# Editing a minibinder against DNA-3-methyladenine glycosylase

The starting design is a helical minibinder of 65 residues that cannot be placed with confidence on its target, a bacterial DNA-3-methyladenine glycosylase. All structures and binding effects described here are computed, and none has been measured.

Target sequence: MPEETSKQWEAAERVSGDPFREWYSKEIWGQRATDDDALFEVMSLQVFQAGLTWRMVLSRRDSFRAAFADWKIDAVAAMGPPDIERLREDPGIIRNRQKIQAVITNAGIVQGLRSEHGGFCDWFYETLPGTDYPSLLKELRATFKFMGPEISRMWLMASGRITREEGDKYDPAG

Starting design: SELAALAELLGLDEEELEAYLRENGYASPRDYVRRNKHAFDPFEEMEDELDEETREAFEVERAMQ

Folding the sequences together gives this model.
């Protein structure tokens, strides 16, 4: 994925002309989220990005927001089979059933984390131990659906939970 | 078909998948799978829930590391 590596994202900031990539680079990437729904949006878009390009996913940001109730965690967690059927037929989003199901399941998991720890951001930034990618990956895979090594690495960097330098050590493309 | 199976796996229709493969320089669905072995860890959890045709294609390409 030549356009999707962490090194590419730094270079892409200098060649901006795409408003969605510009939004992501200026307002999201590398920055601590202060809103649980915003953190959940980034996590969920990262799930949808698996096997695709960020350009494809980010260009659909507004469609994703409309489809998933503005990424309000409680609204997504309440989605069920009729919503999944609707979402699988929405041409504005990525219509993979397993990714849709994973995101809905993860919203419910996040509700539990909010209840136990006072917030999703509180858990993610303050309670979840460690600053090294391997330790964090282990915890994320134990906690969420669809959080594989590459998805987790990219999300941890994008959310500012680990440094780009730490994430780059584990980039499978070298 | 391999195109249909990959489209289902990625959550695209076949037209979108064809455009995606072309725009990103993939010669075929098999070329995509071969070149994206590192990104397939997220699909590991999905293997048991895929339809039989898709699962078989995914397993063959994965085994050919």
């Amino acid at each position: 994925m030549p356009e999707e590596t962490s090194k590419q994202w730094e270079a892409a900031e200098r060649v901006s002309g795409d408003p969605f990539r510009e939004w992501y680079s200026k307002e999201i990437w590398g920055q601590r989220a202060t809103d649980d729904d915003a953190l959940f949006e980034v996590m969920s878009l990262q799930v949808f990005q698996a096997g695709l390009t960020w350009r494809m996913v980010l260009s659909r940001r507004d469609s994703f927001r409309a489809a998933f109730a503005d990424w309000k965690i409680d609204a997504v967690a309440a989605m069920g089979p009729p919503d999944i059927e609707r979402l699988r037929e929405d041409p504005g989003i990525i219509r993979n059933r397993q990714k849709i199901q994973a995101v809905i399941t993860n919203a419910g998991i996040v509700q539990g984390l909010r209840s136990e720890h006072g917030g999703f951001c509180d858990w993610f930034y303050e309670t979840l131990p460690g600053t090294d990618y391997p330790s964090l990956l282990k915890e994320l895979r134990a906690t969420f659906k669809f959080m594989g090594p590459e998805i987790s690495r990219m999300w941890l960097m994008a959310s500012g939970r680990i440094t780009r330098e730490e994430g780059d050590k584990y980039d499978p493309a070298g | 078909s391999e195109l249909a199976a990959l489209a289902e796996l990625l959550g695209l229709d076949e037209e979108e998948l064809e455009a995606y493969l072309r725009e990103n320089g993939y010669a075929s669905p098999r070329d995509y799978v071969r070149r994206n072995k590192h990104a397939f860890d997220p699909f590991e959890e999905m293997e048991d829930e895929l339809d039989e045709e898709t699962r078989e294609a995914f397993e063959v390409e994965r085994a050919m590391q």

Each variant is made from the best design so far, called the incumbent, and compared with it. Edits always refer to binder residues.

1. Basically, G11E pushes predicted binding downward, so the starting design remains the incumbent. The edit gives a loop glycine an acidic side chain, but neither design has a reliable pose from which to explain the loss.

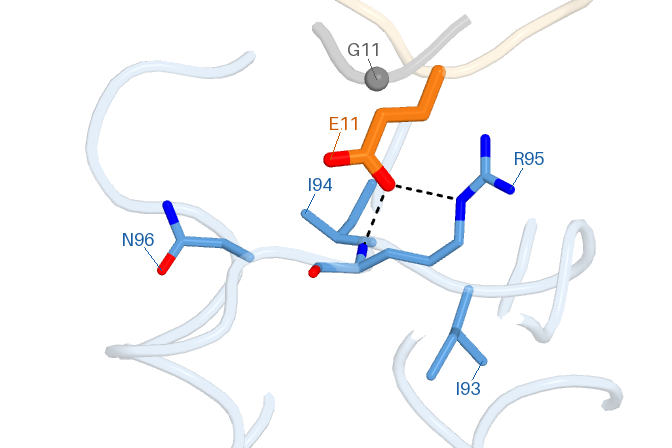
G11E, with the old binder laid onto the new pose: old residue gray, new side chain orange, and target I93, I94, R95 and N96 blue. Each close-up shows one of several predicted models, with close polar atoms joined by dashes; a bond that most other predictions lack is treated as absent in the text.

2. Predicted binding strength for the D13Y variant is higher than for the incumbent, and the edit is kept. The previously unplaced binder now has a pose, with the loop tyrosine against target P91 and R95. An aromatic ring plausibly covers the proline and the arginine's long side chain better than a short aspartate can.

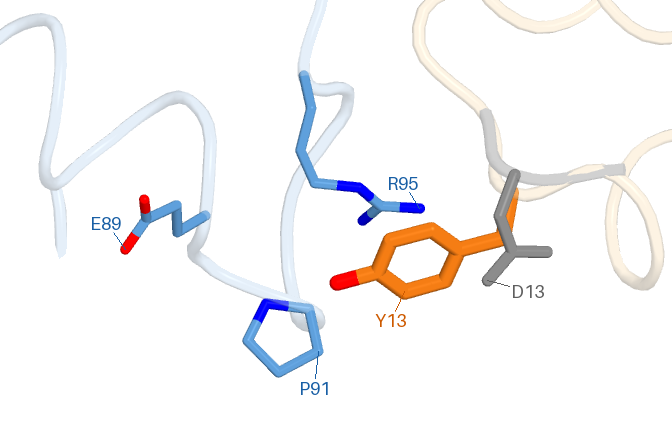
D13Y beside target E89, P91 and R95.

3. The E61Y variant gains a great deal of predicted affinity and becomes the incumbent. Neither residue at this helix 5 position makes a lasting contact with the target. Binder E53 gains a salt bridge to target R88, so the benefit may be indirect.

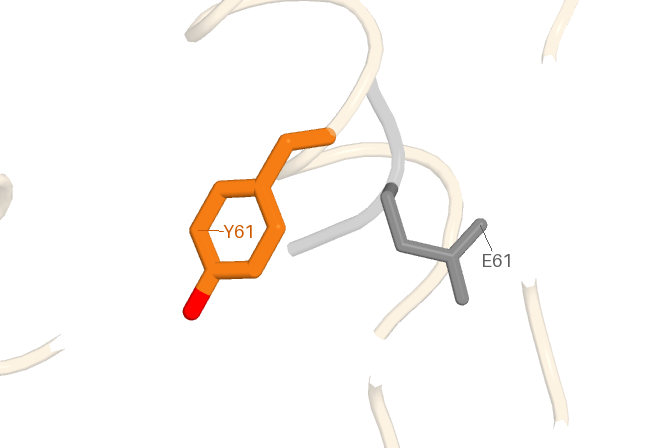
E61Y, with the old binder laid onto the new pose and no target residue near enough to draw.

4. E49G/E53G pushes modelled binding downward and is dropped. Helix 4 loses the hydrogen bond from the E49 backbone to target Q98, and helix 5 loses the E53 salt bridge to target R88. A new bond from binder Y20 to the backbone of target T53 apparently fails to compensate. Glycines may also loosen the helices, and the two edits' effects cannot be separated.

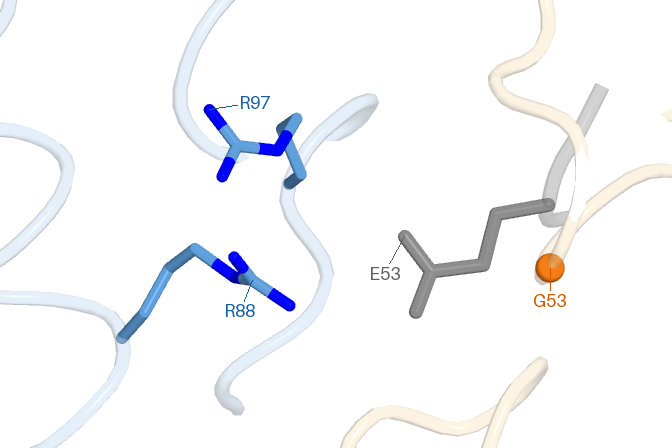
E53G beside target R88 and R97.

5. Computed binding strength for the Y20F variant seems level with the incumbent, which stays. In helix 2, tyrosine rests on target M56, while phenylalanine also reaches target L52 and T53. Binder M46 and D51 pick up contacts with target Q98, yet these additions bring no clear benefit.

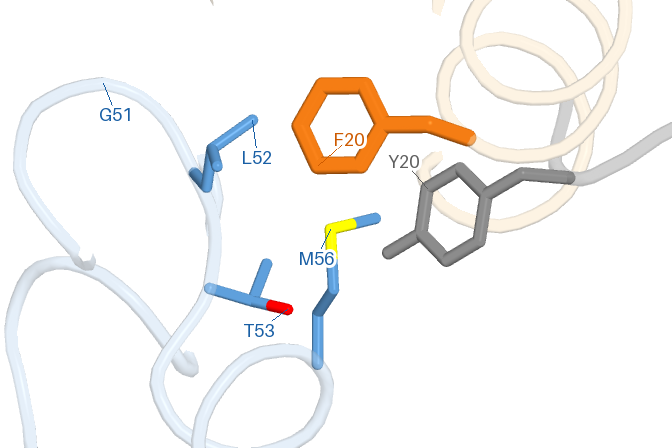
Y20F beside target G51, L52, T53 and M56.

6. The L10F variant loses predicted affinity and is set aside. Both side chains lie against target G51 and L52 from helix 1, so the contacts do not explain the drop. The larger, flat ring may fit this surface less well.

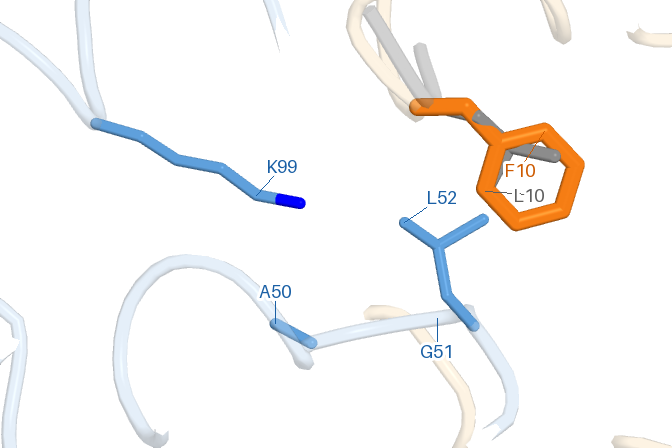
L10F beside target A50, G51, L52 and K99.

7. Basically, L50W pushes predicted binding upward, and it is carried forward. This loop position only grazes target Q98 before and after. Neighbouring binder E49 gains a salt bridge to target K145, suggesting that tryptophan helps by adjusting how this stretch sits.

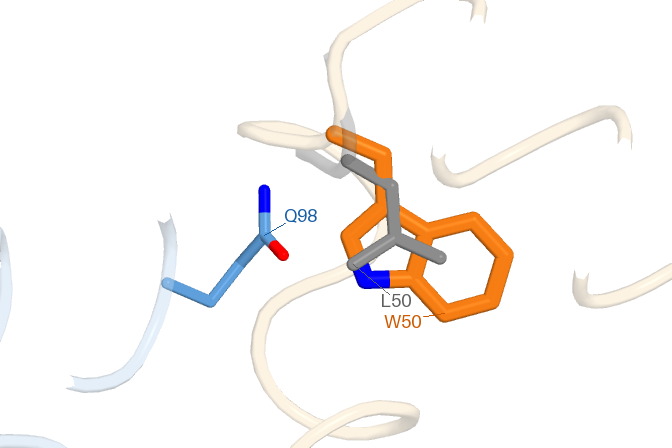
L50W near target Q98, with the old binder laid onto the new pose.

8. Modelled binding strength for the Y13E variant is lower than for the incumbent, so tyrosine stays. Glutamate trades packing against target P91 and R95 for a salt bridge to that arginine. Covering the patch appears to be worth more than pairing its charge, consistent with the poorer result for the original aspartate.

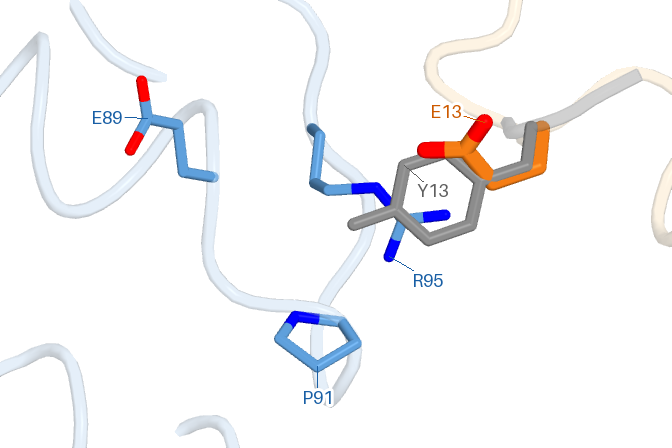
Y13E beside target E89, P91 and R95.

9. The L12Q variant suffers a large loss of predicted affinity and is discarded. The loop leucine lies against target M56, whereas polar glutamine only brushes target R60, I93, I94 and R95. The binder shifts, making new contacts through A39, F40 and P42 while losing others through Y13, E16 and Y20. Leucine may provide hydrophobic support that holds this region in place.

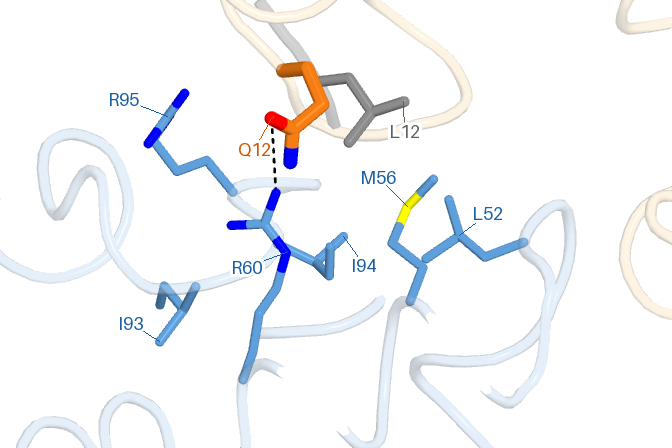
L12Q among target L52, M56, R60, I93, I94 and R95.

10. L10F, now tried with W50 present, pushes computed binding far downward and is again dropped. The contacts with target G51 and L52 persist, so they offer no explanation, but a second loss strengthens the inference that leucine's shape matters.

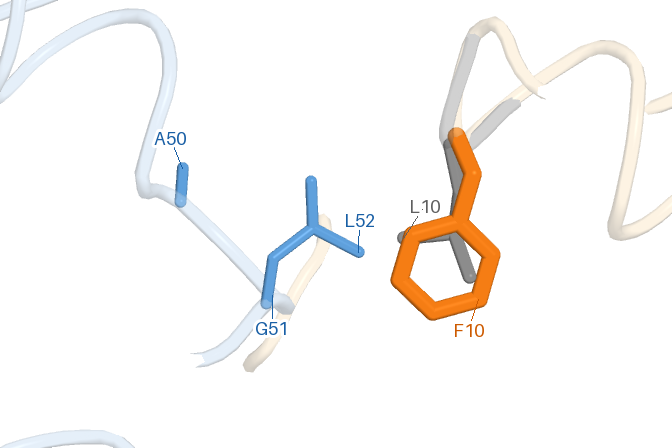
L10F beside target A50, G51 and L52.

11. Predicted binding strength for the T54H variant is lower than for the incumbent, which stands. Threonine in helix 5 both presses against and hydrogen-bonds to target Q98; histidine bonds to the backbone of target R97 instead. Despite new contacts elsewhere, binder Y20 leaves target L52 and binder F43 leaves target N96. The compact threonine seems better matched to this site.

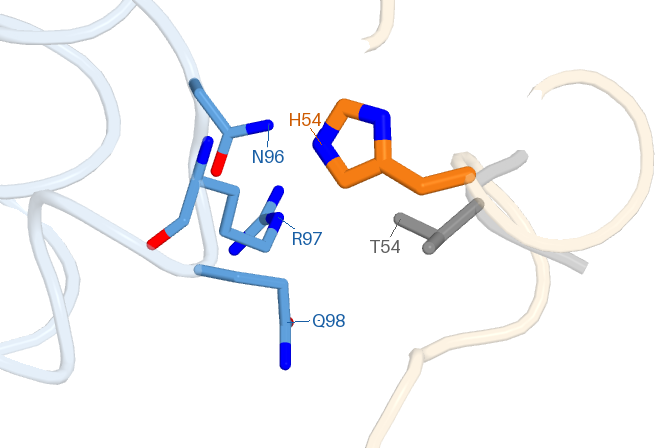
T54H beside target N96, R97 and Q98.

12. The G11Q variant loses much of its predicted affinity and is not kept. The loop glycine makes a backbone-to-backbone hydrogen bond with target R95, and with glutamine the binder has no dependable pose. That bond may require a backbone bend that glycine adopts most easily.

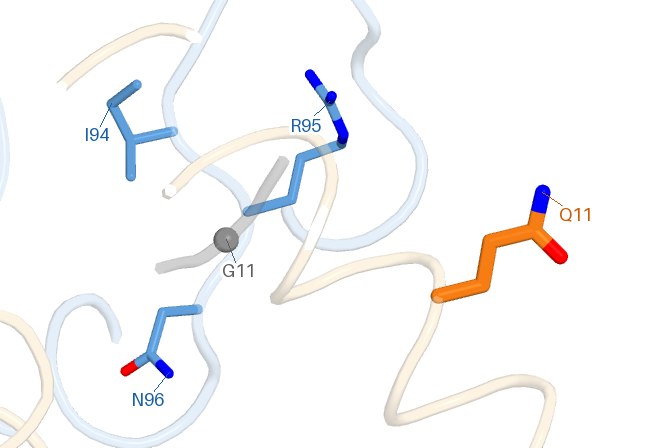
G11Q laid onto the earlier design's pose, beside target I94, R95 and N96.

13. G11W pushes modelled binding sharply downward, so glycine stays. The pose that held the backbone bond to target R95 again gives way to an uncertain one. Acidic, neutral polar and aromatic replacements all fare worse, suggesting a need for glycine's flexibility or small size.

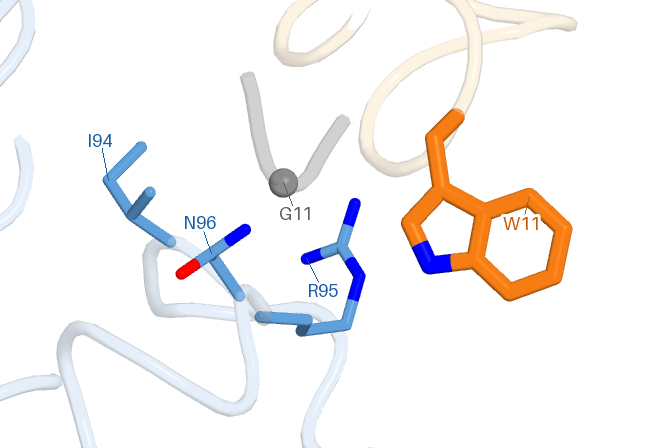
G11W laid onto the earlier design's pose, beside target I94, R95 and N96.

14. Expected binding strength for the R35M variant seems level with the incumbent, and the edit is not adopted. Arginine in helix 3 skims target P2, while methionine settles against it, joined by binder Y26. Extra packing at the target's N-terminus appears to count for little.

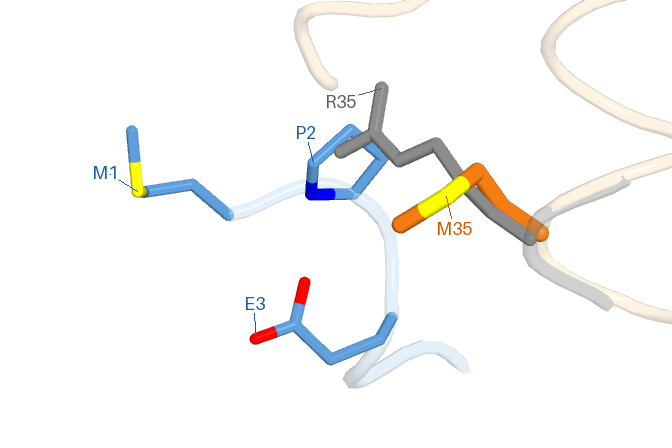
R35M beside target M1, P2 and E3.

15. The Y20F/P42A variant gains predicted affinity and takes over as incumbent. F20 gives up tyrosine's hydrogen bond to the backbone of target G51 but still covers target L52, T53 and M56. In helix 4, alanine meets target F146 as proline does and may make a more regular helix. Y20F alone is neutral on an earlier incumbent and P42A is untested alone, so the gain belongs to the pair.

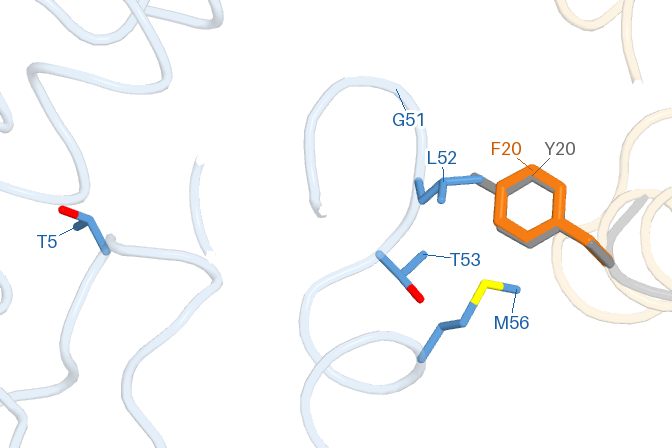
Y20F beside target T5, G51, L52, T53 and M56.

16. Basically, E8Q/D51N leaves predicted binding about where it is, and the incumbent holds. The salt bridges from E8 in helix 1 to target R88 and from loop residue D51 to target R97 give way to glancing contacts with target N96 and R97, respectively. Binder T54 also stops packing against target Q98. These bridges seem dispensable here, perhaps because water competes for the charges.

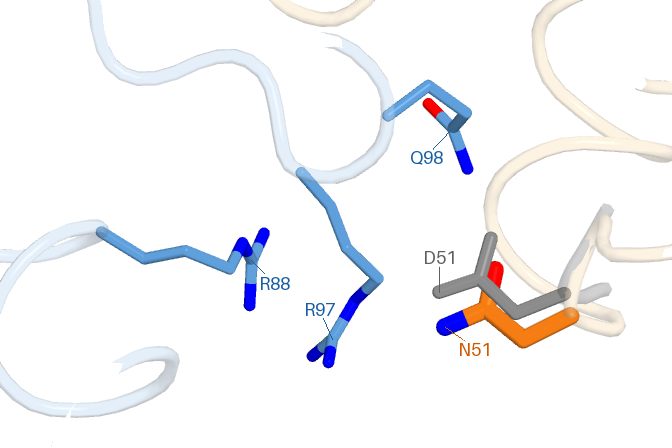
D51N beside target R88, R97 and Q98.

17. Computed binding strength for the E16A/M46N variant is far lower than for the incumbent, and both edits are dropped. Alanine in helix 2 forfeits salt bridges to target R60 and R95. In helix 4, methionine spans target Q98, A102 and F146; asparagine retains only the last and bonds to the backbone of target M147 and G148. The binder also shifts position. Lost charge pairing, lost hydrophobic packing or both could be responsible.

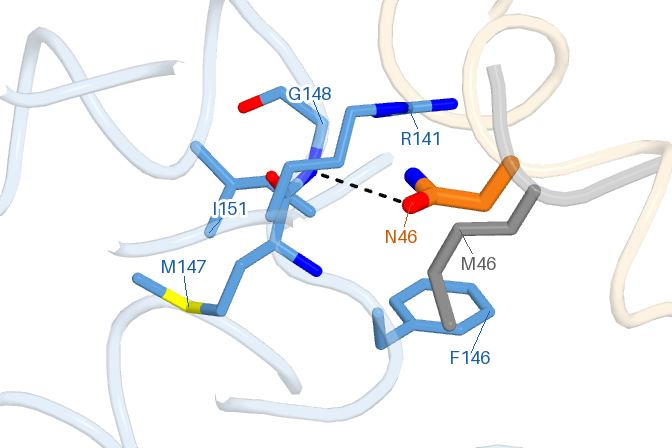
M46N near target R141, F146, M147, G148 and I151, with the old binder laid onto the new pose.

18. The L10A/D51E variant loses a great deal of modelled affinity and is discarded. Alanine gives up leucine's packing against target G51 and L52, leaving only faint contacts. Glutamate keeps the bridge to target R97 and adds target R88, but binder E8 and E53 lose their bridges to the latter. The missing leucine is a plausible cause, though the pair does not isolate it.

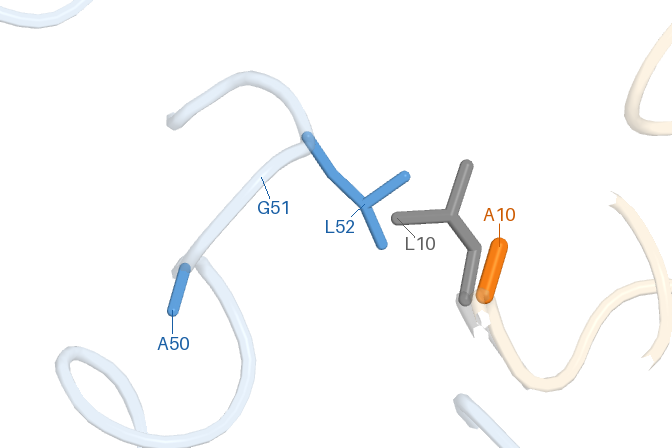
L10A beside target A50, G51 and L52.

19. L10Y pushes predicted binding steeply downward, so leucine stays. Tyrosine still lies against target G51 and L52 and adds a hydrogen bond to that glycine's backbone. However, the binder moves, gaining contacts through helix 4 while losing others through E8, F20 and Y32. As with phenylalanine, the ring may be too bulky.

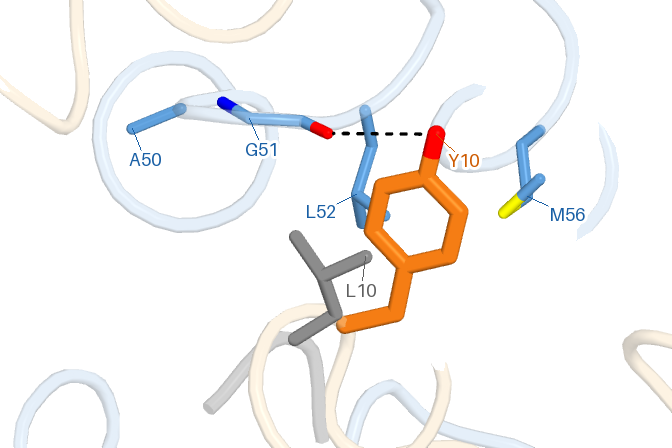
L10Y beside target A50, G51, L52 and M56.

The best design overall is variant 15, which carries D13Y/Y20F/P42A/L50W/E61Y. It has a confidently modelled interface and is predicted to bind far better than the starting design.

Final design: SELAALAELLGLYEEELEAFLRENGYASPRDYVRRNKHAFDAFEEMEDEWDEETREAFEVYRAMQ

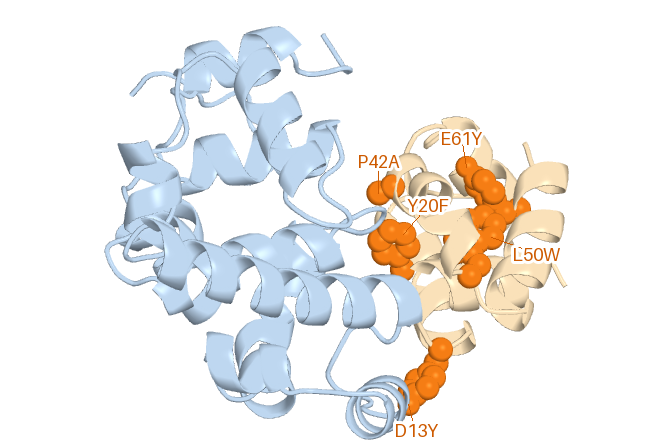
The final complex, with the target pale blue, the binder pale orange and side chains that differ from the start as orange spheres.

The predictions favor a binder that covers target G51, L52, T53 and M56 with well-fitted hydrophobic side chains: leucine at binder position 10 and an aromatic ring at 20, probably supported by leucine at 12. In the loop, they favor glycine at 11 for the backbone bond to target R95, and tyrosine at 13 over target P91 and R95.

A second patch, around target Q98 and F146, takes nonpolar binder A42, F43, M46 and W50, with the small hydrogen-bonding T54 alongside. Binder Y61 is favored without any steady contact. Acidic binder E16, E45, E49 and E53 pair with the target's arginines and lysine, though none is tested alone, while binder E8 and D51 can be neutralized together at little predicted cost.

The predictions argue against aromatic rings at binder position 10, replacing G11, glutamine at 12, acids at 13 and histidine at 54, as well as the pairs E49G/E53G, E16A/M46N and L10A/D51E. In these variants, a new hydrogen bond or salt bridge does not make up for lost packing or a displaced pose.